Designing a minibinder against nitrogen regulatory protein P-II

The target was nitrogen regulatory protein P-II from an unclassified Anderseniella, possibly a single domain of it.

Target sequence: MKTHKKKRIEIMIEAAALHRIIEILDRFGVTGYTVLPALAGRGMSGDWQRDDVFGDTARIVSVVCITDPSREESVLLATKGIVERYIGIVSVCDVEVLRSEHF

Starting binder sequence: SRTARIPVDDDLDIEVVLDGDDVTATITADGVVSVYEEDDLKEYWYNAEEDTLQIMVDVPSVDYSDPIVVLEDDAVVAVKNGLVVVTVDFSKVQ

Backbone model:
Amino acid sequence: MKTHKKKRIEIMIEAAALHRIIEILDRFGVTGYTVLPALAGRGMSGDWQRDDVFGDTARIVSVVCITDPSREESVLLATKGIVERYIGIVSVCDVEVLRSEHF
Amino acid sequence: SRTARIPVDDDLDIEVVLDGDDVTATITADGVVSVYEEDDLKEYWYNAEEDTLQIMVDVPSVDYSDPIVVLEDDAVVAVKNGLVVVTVDFSKVQ
Repeated sequence: MKTHKKKRIEIMIEAAALHRIIEILDRFGVTGYTVLPALAGRGMSGDWQRDDVFGDTARIVSVVCITDPSREESVLLATKGIVERYIGIVSVCDVEVLRSEHF
Repeated sequence: SRTARIPVDDDLDIEVVLDGDDVTATITADGVVSVYEEDDLKEYWYNAEEDTLQIMVDVPSVDYSDPIVVLEDDAVVAVKNGLVVVTVDFSKVQ
């Protein structure tokens, strides 16, 4: 079975920042990403952890893209300013995918 | 005022000026000089605690087939498909 090495970039961030993140991904040629809602969490900023009784923290989404390794640095640096303005975190890991033509 | 200049390549040069609360970006693209004040920027944001300025600007004439990334001690620039994204750390600007 042939697999292809890629980077999985996950941007967990306040929903208010989503359109800014998506525009950067689109303009920087990330051809596919998935937006996932987050139901609950702790530790993103510490502040929203204090609202745990009623869950009235800012909504968080996760933007997941799998992209060519050569594109990792530009995506991280282009999104860096947005991620720092909002409650958010970016993680990257190495993955292998079965169909590279979809990324 | 404080100024950061990022020569990206032979065809793209970026200068960002922070003068009090006023932001100006001067972008020379393919020999054409354009000046972007705050209302001309797609977005700008200054973080006073970190002394950093983040800007986004549409420069349609800048069409790279691959993303361009420049890392300097005081600035980061990422460019693709006519979008210029700049972060300046003014605590490191001379």

All structures and outcomes here were computed, and none was confirmed by experiment.

Trial 1. With I27V+K42D, predicted binding weakened sharply. The binder's Ile27 had made no steady contact, while its Lys42, on strand 5, had formed a salt bridge with the target's Glu23. Aspartate would turn that attraction into repulsion, a plausible cause, although the swaps were not separated and the variant had no reliable pose to inspect.

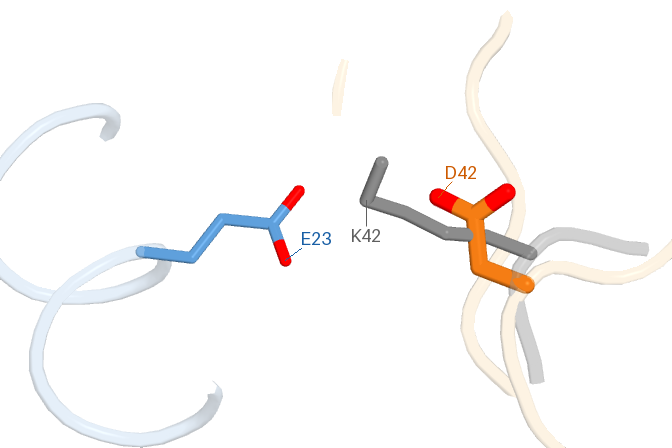
K42D beside the target's Glu23, with the old side chain in gray, the new one in orange and target residues in blue. In every panel, a dashed line is a polar contact in that particular model; the text counts only contacts that most of the models share.

Trial 2. The predicted outcome for E43A, compared with the starting design, was a loss. The binder's Glu43, also on strand 5, had formed salt bridges with the target's Arg20 and Arg85. Alanine cannot pair with arginine, and the model no longer placed the binder with confidence, suggesting that the negative charge helped anchor it.

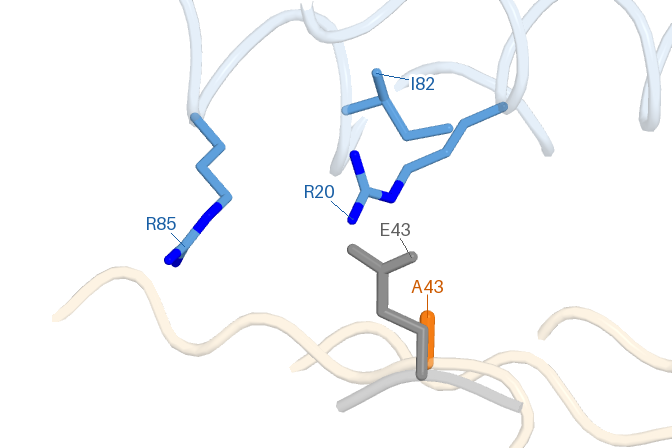
E43A with the target's Arg20, Ile82 and Arg85.

Trial 3. In the L71I+L83E variant, the modeled bond with the target was much weaker than in the current lead, still the starting design. The binder's Leu71, on strand 7, had rested against the target's Leu77, and its Leu83, on strand 9, against the target's Arg27 and Phe28. No dependable pose emerged. Isoleucine preserves hydrophobic character, so a charge beside the phenylalanine ring was the likelier problem.

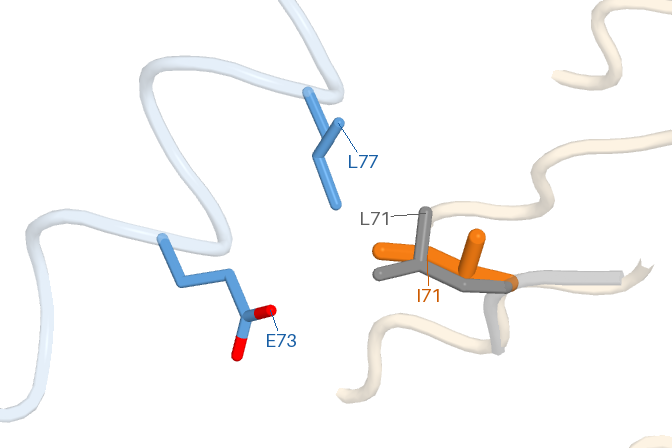
L71I near the target's Glu73 and Leu77, laid onto the earlier design's pose.

Trial 4. After M56R+G82A, the binder was predicted to bind far more loosely. Its Met56, on strand 6, had nestled against the target's Ile24 and Ile82, while its loop residue Gly82 had grazed the target's Arg27. Arginine suits that greasy patch poorly, and alanine could have strained the loop. With the placement uncertain, either explanation remained possible.

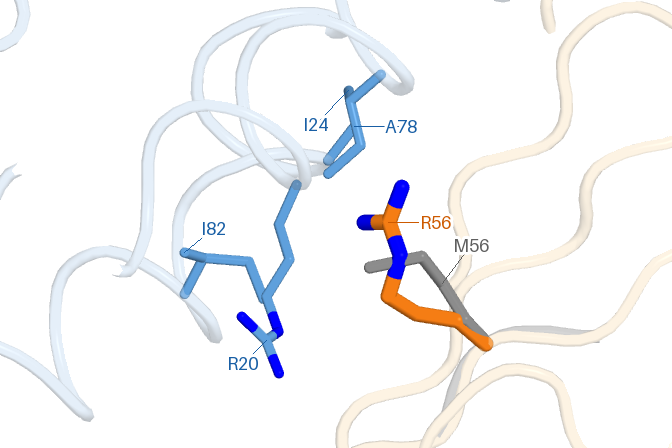
M56R among the target's Arg20, Ile24, Ala78 and Ile82, laid onto the earlier design's pose.

Trial 5. When Q54V+N81A was modeled, the complex was destabilized. The binder's Gln54, on strand 6, had lain against the target's Gly81, and its loop residue Asn81 had hydrogen-bonded through its backbone to the target's Arg27. Both replacements are shorter and nonpolar, so lost reach or a changed loop shape may have mattered, but no trustworthy pose settled the question.

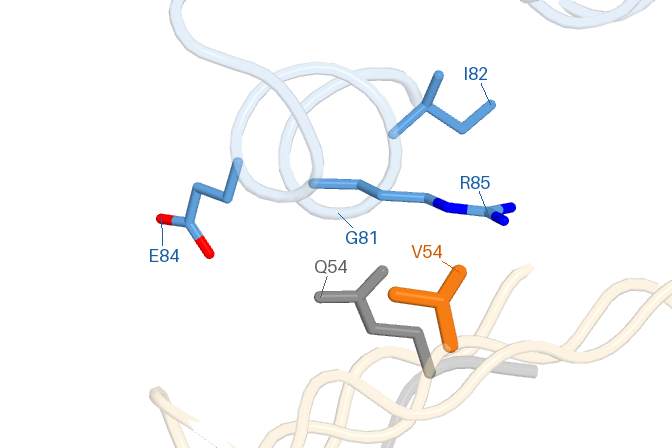
Q54V with the target's Gly81, Ile82, Glu84 and Arg85.

Trial 6. With P67F, predicted binding fell steeply. The binder's Pro67 had sat in a loop against the target's Ser74, whereas the variant could not be positioned reliably. Proline is compact and restricts the backbone, so phenylalanine may have both loosened the loop and crowded the target's helix.

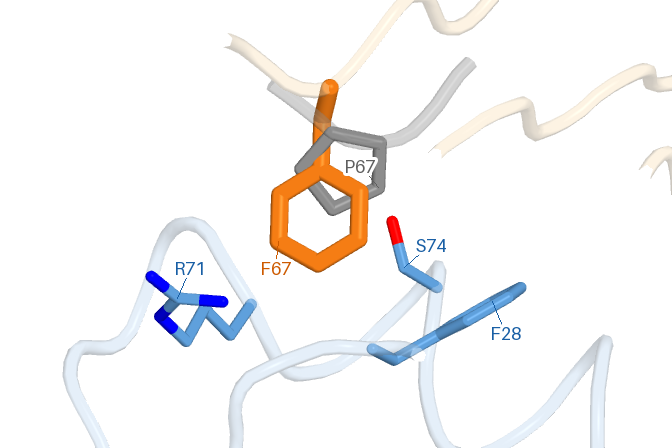
P67F with the target's Phe28, Arg71 and Ser74.

Trial 7. For E43K+L71K, the computed result against the current lead was a large loss, with no convincing pose. Lysine at binder position 43 would face the target's Arg20 and Arg85 with a repelling charge, while lysine at 71 replaced a hydrophobic partner of the target's Leu77. Since E43A had hurt by itself, the charge reversal was a reasonable suspect.

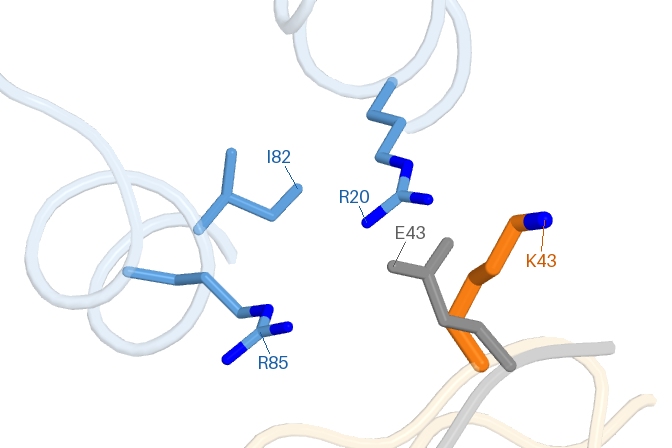
E43K with the target's Arg20, Ile82 and Arg85.

Trial 8. In the L71Q variant, the predicted bond with the target was stronger than in the current lead. The binder's Gln71 kept leucine's contact with the target's Leu77 and added a hydrogen bond to the target's Glu73. Glutamine probably suited this mixed surface because its carbon stem can pack while its amide reaches a polar neighbor. This variant became the current lead.

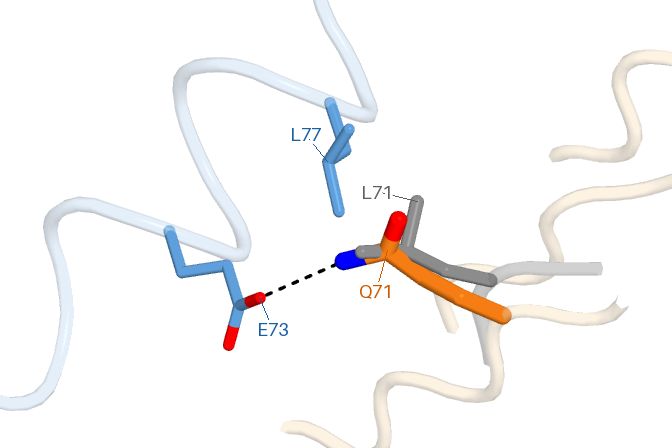
L71Q with the target's Glu73 and Leu77.

Trial 9. After V69A+A78F, the binder was expected to bind much more loosely. Its Val69, on strand 7, had fitted against the target's Glu73, Ser74 and Leu77, and its Ala78, on strand 8, against the target's Phe28 and Ala78. One swap may have opened a gap and the other overfilled a tight space, but the pose was too uncertain to tell.

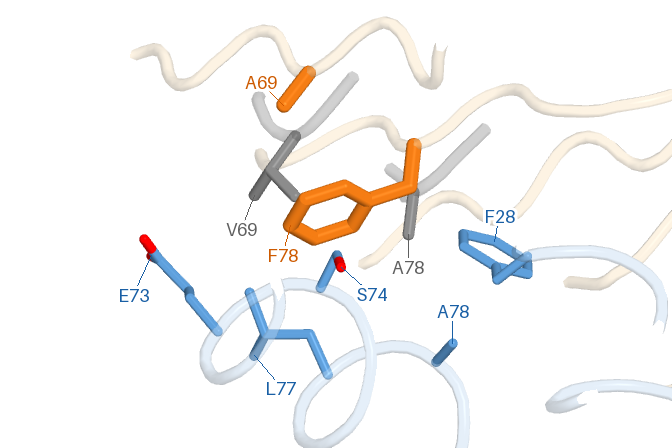
A78F+V69A with the target's Phe28, Glu73, Ser74, Leu77 and Ala78.

Trial 10. When E43D+K80G was modeled, the complex was stabilized. The binder's Asp43 retained the salt bridges to the target's Arg20 and Arg85. In a binder loop, Lys80 had pressed against the target's Arg27 and Phe28, which Gly80 only brushed. Elsewhere, the binder's Asp66 gained a salt bridge with the target's Arg71, and its Asn81 a hydrogen bond to the target's Arg27 backbone. Removing a positive charge near Arg27 may have helped, though neither swap was tested alone. Both joined the current lead.

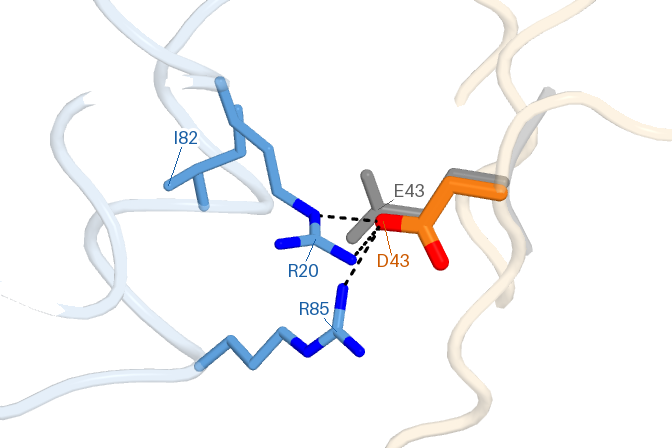
E43D with the target's Arg20, Ile82 and Arg85.

Trial 11. With D58N+Q71I, predicted binding held steady. The binder's Asp58, on strand 6, had paired with the target's Arg27 but also sat near the target's like-charged Glu23. Asparagine kept a hydrogen bond to Arg27 without that repulsion, perhaps an even trade. The binder's Ile71 touched the target's Leu77 as Gln71 had, and Gln71's hydrogen bond to the target's Glu73 was already absent from the current lead. Neither swap was kept.

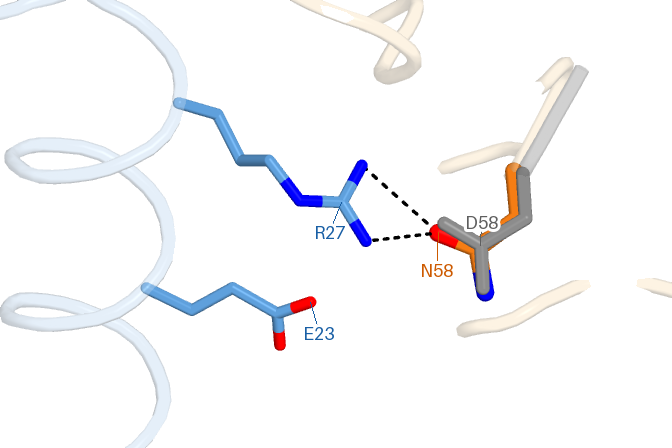
D58N with the target's Glu23 and Arg27.

Trial 12. The predicted outcome for D58L+D66T, relative to the current lead, was a wash. The binder's Leu58 hardly reached the target's Glu23 and Arg27, and its Thr66 gave up the salt bridge with the target's Arg71. Both acids thus appeared dispensable, perhaps because exposed ion pairs gain little over interacting with water. The current lead stayed.

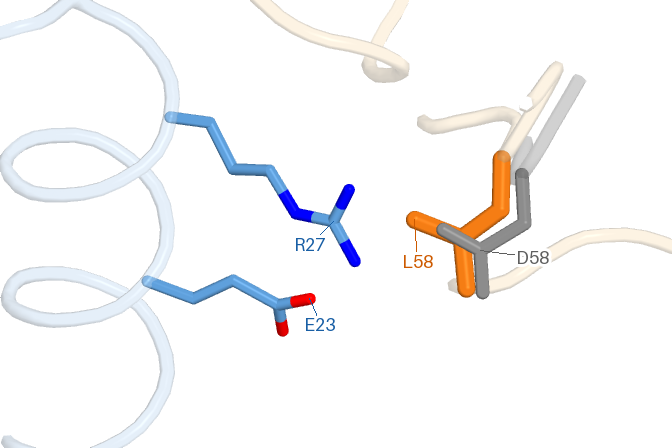
D58L with the target's Glu23 and Arg27.

Trial 13. In the L83K variant, the computed bond with the target was far weaker than in the current lead. The binder's Leu83 had been lying against the target's Ile24 and Arg27, and lysine left no credible pose. This single swap pointed to a need for a nonpolar side chain here, probably because a charge is costly to bury, especially a positive one beside arginine.

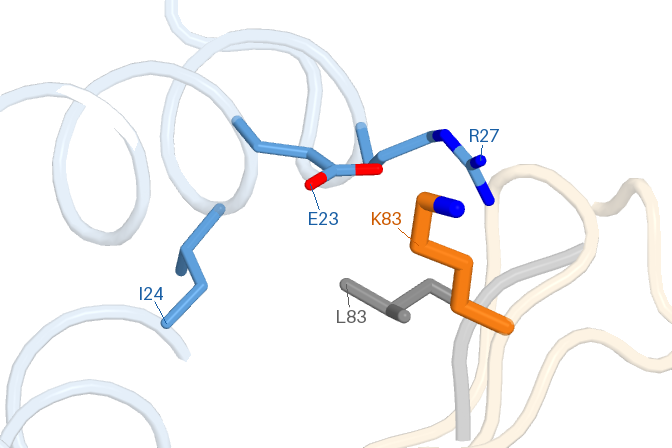
L83K near the target's Glu23, Ile24 and Arg27, laid onto the earlier design's pose.

Trial 14. After N81Y+T87I, the binder was predicted to bind tighter. Like Asn81, its Tyr81 hydrogen-bonded with the target's Arg27, now including a backbone-to-backbone bond, and the larger residue also reached the target's Gly29. The binder's Ile87, on strand 9, skimmed the target's Leu77 and Lys80, where threonine had made no steady contact. Its Glu50 also gained a salt bridge with that lysine, and its Gln54 a hydrogen bond to the target's Gly81 backbone. Broader coverage may explain the gain, but credit belonged to the pair, which entered the current lead.

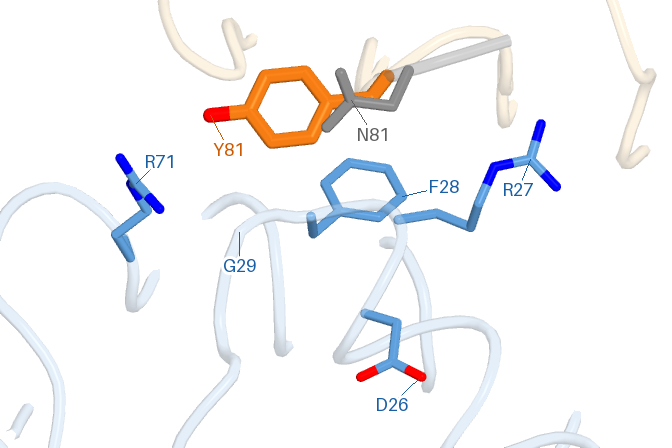
N81Y with the target's Asp26, Arg27, Phe28, Gly29 and Arg71.

Trial 15. When V69I+Y81N was modeled, the complex was destabilized. The binder's Ile69 met the same target residues as valine, while restoring its Asn81 gave up the contact with the target's Gly29. The binder's Asp43 also lost its salt bridge with the target's Arg20, and its Val85 lost touch with the target's Phe28. This fitted a useful role for tyrosine, although the bulkier isoleucine could also have shifted the binder.

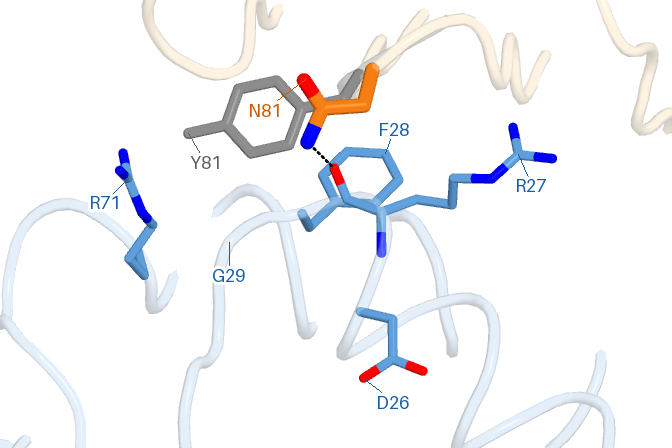
Y81N with the target's Asp26, Arg27, Phe28, Gly29 and Arg71.

Trial 16. With V79A+L83K, predicted binding weakened greatly and the pose became unreliable. The binder's Val79, on strand 8, had only grazed the target's Phe28, whereas its Leu83 had packed against the target's Arg27 and Phe28. L83K had been very damaging alone, so it probably sufficed to explain this result.

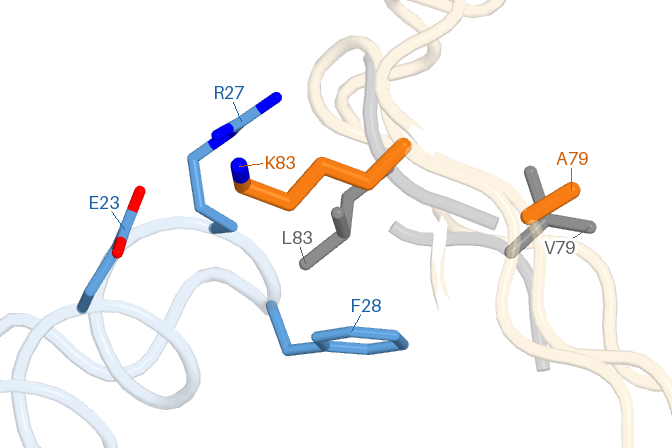
L83K+V79A near the target's Glu23, Arg27 and Phe28, laid onto the earlier design's pose.

Trial 17. For D43G+L83R, the modeled outcome against the current lead was a heavy loss, without a believable pose. Glycine removed the binder's acid facing the target's Arg20 and Arg85, and arginine put a positive charge beside the target's Arg27 and Phe28. Each resembled an earlier unfavorable swap, so both may have contributed.

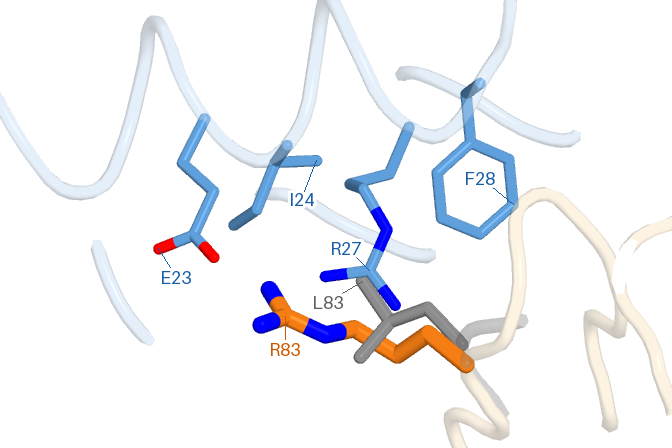
L83R near the target's Glu23, Ile24, Arg27 and Phe28, laid onto the earlier design's pose.

Trial 18. In the D43E+V76I variant, the predicted bond with the target was much weaker than in the current lead. The binder's Glu43 paired with the target's Arg85 but missed Arg20, and its Ile76, on strand 8, met the target's Leu77 as valine had. The salt bridge between the binder's Glu50 and the target's Lys80 also vanished. Glutamate had reached both arginines in the starting design, so its length alone was an unconvincing cause, and the contacts did not fully explain so large a drop.

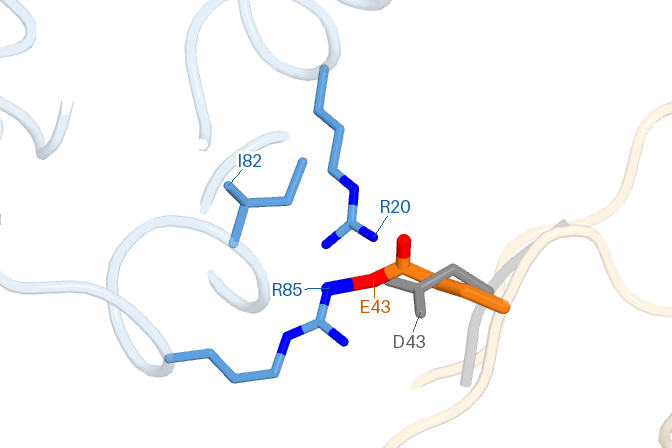
D43E with the target's Arg20, Ile82 and Arg85.

The best design came from trial 14 and carried E43D+L71Q+K80G+N81Y+T87I. It had a confidently modeled interface and was predicted to bind far better than the starting design.

Final binder sequence: SRTARIPVDDDLDIEVVLDGDDVTATITADGVVSVYEEDDLKDYWYNAEEDTLQIMVDVPSVDYSDPIVVQEDDAVVAVGYGLVVVIVDFSKVQ

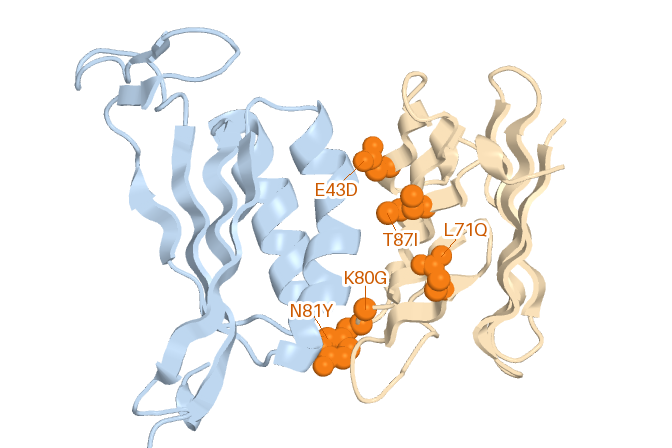
The whole final complex, with the target in pale blue, the binder in pale orange and side chains that differ from the start as orange spheres.

Against this target, the predictions favor a nonpolar center with well-matched charges around it. The clearest preferences were an acid at binder position 43, facing the target's Arg20 and Arg85, and leucine at 83, against the target's Arg27 and Phe28. The binder's Met56, Val69, Val76, Ala78 and Val85 completed the packing over the target's Ile24, Phe28 and Leu77, and its Lys42 paired with the target's Glu23, though none was varied alone.

At the edges, the predictions favor proline at binder position 67 and glutamine over leucine at 71, although isoleucine there was tolerated alongside D58N. Gly80 and Tyr81 in the binder loop beside the target's Arg27, and Ile87 near the target's Leu77, all arrived in favorable pairs. The binder's acids at 58 and 66 appeared optional. The predictions argue most firmly against removing the negative charge at 43, placing a charge at 83 or putting a bulky ring at 67.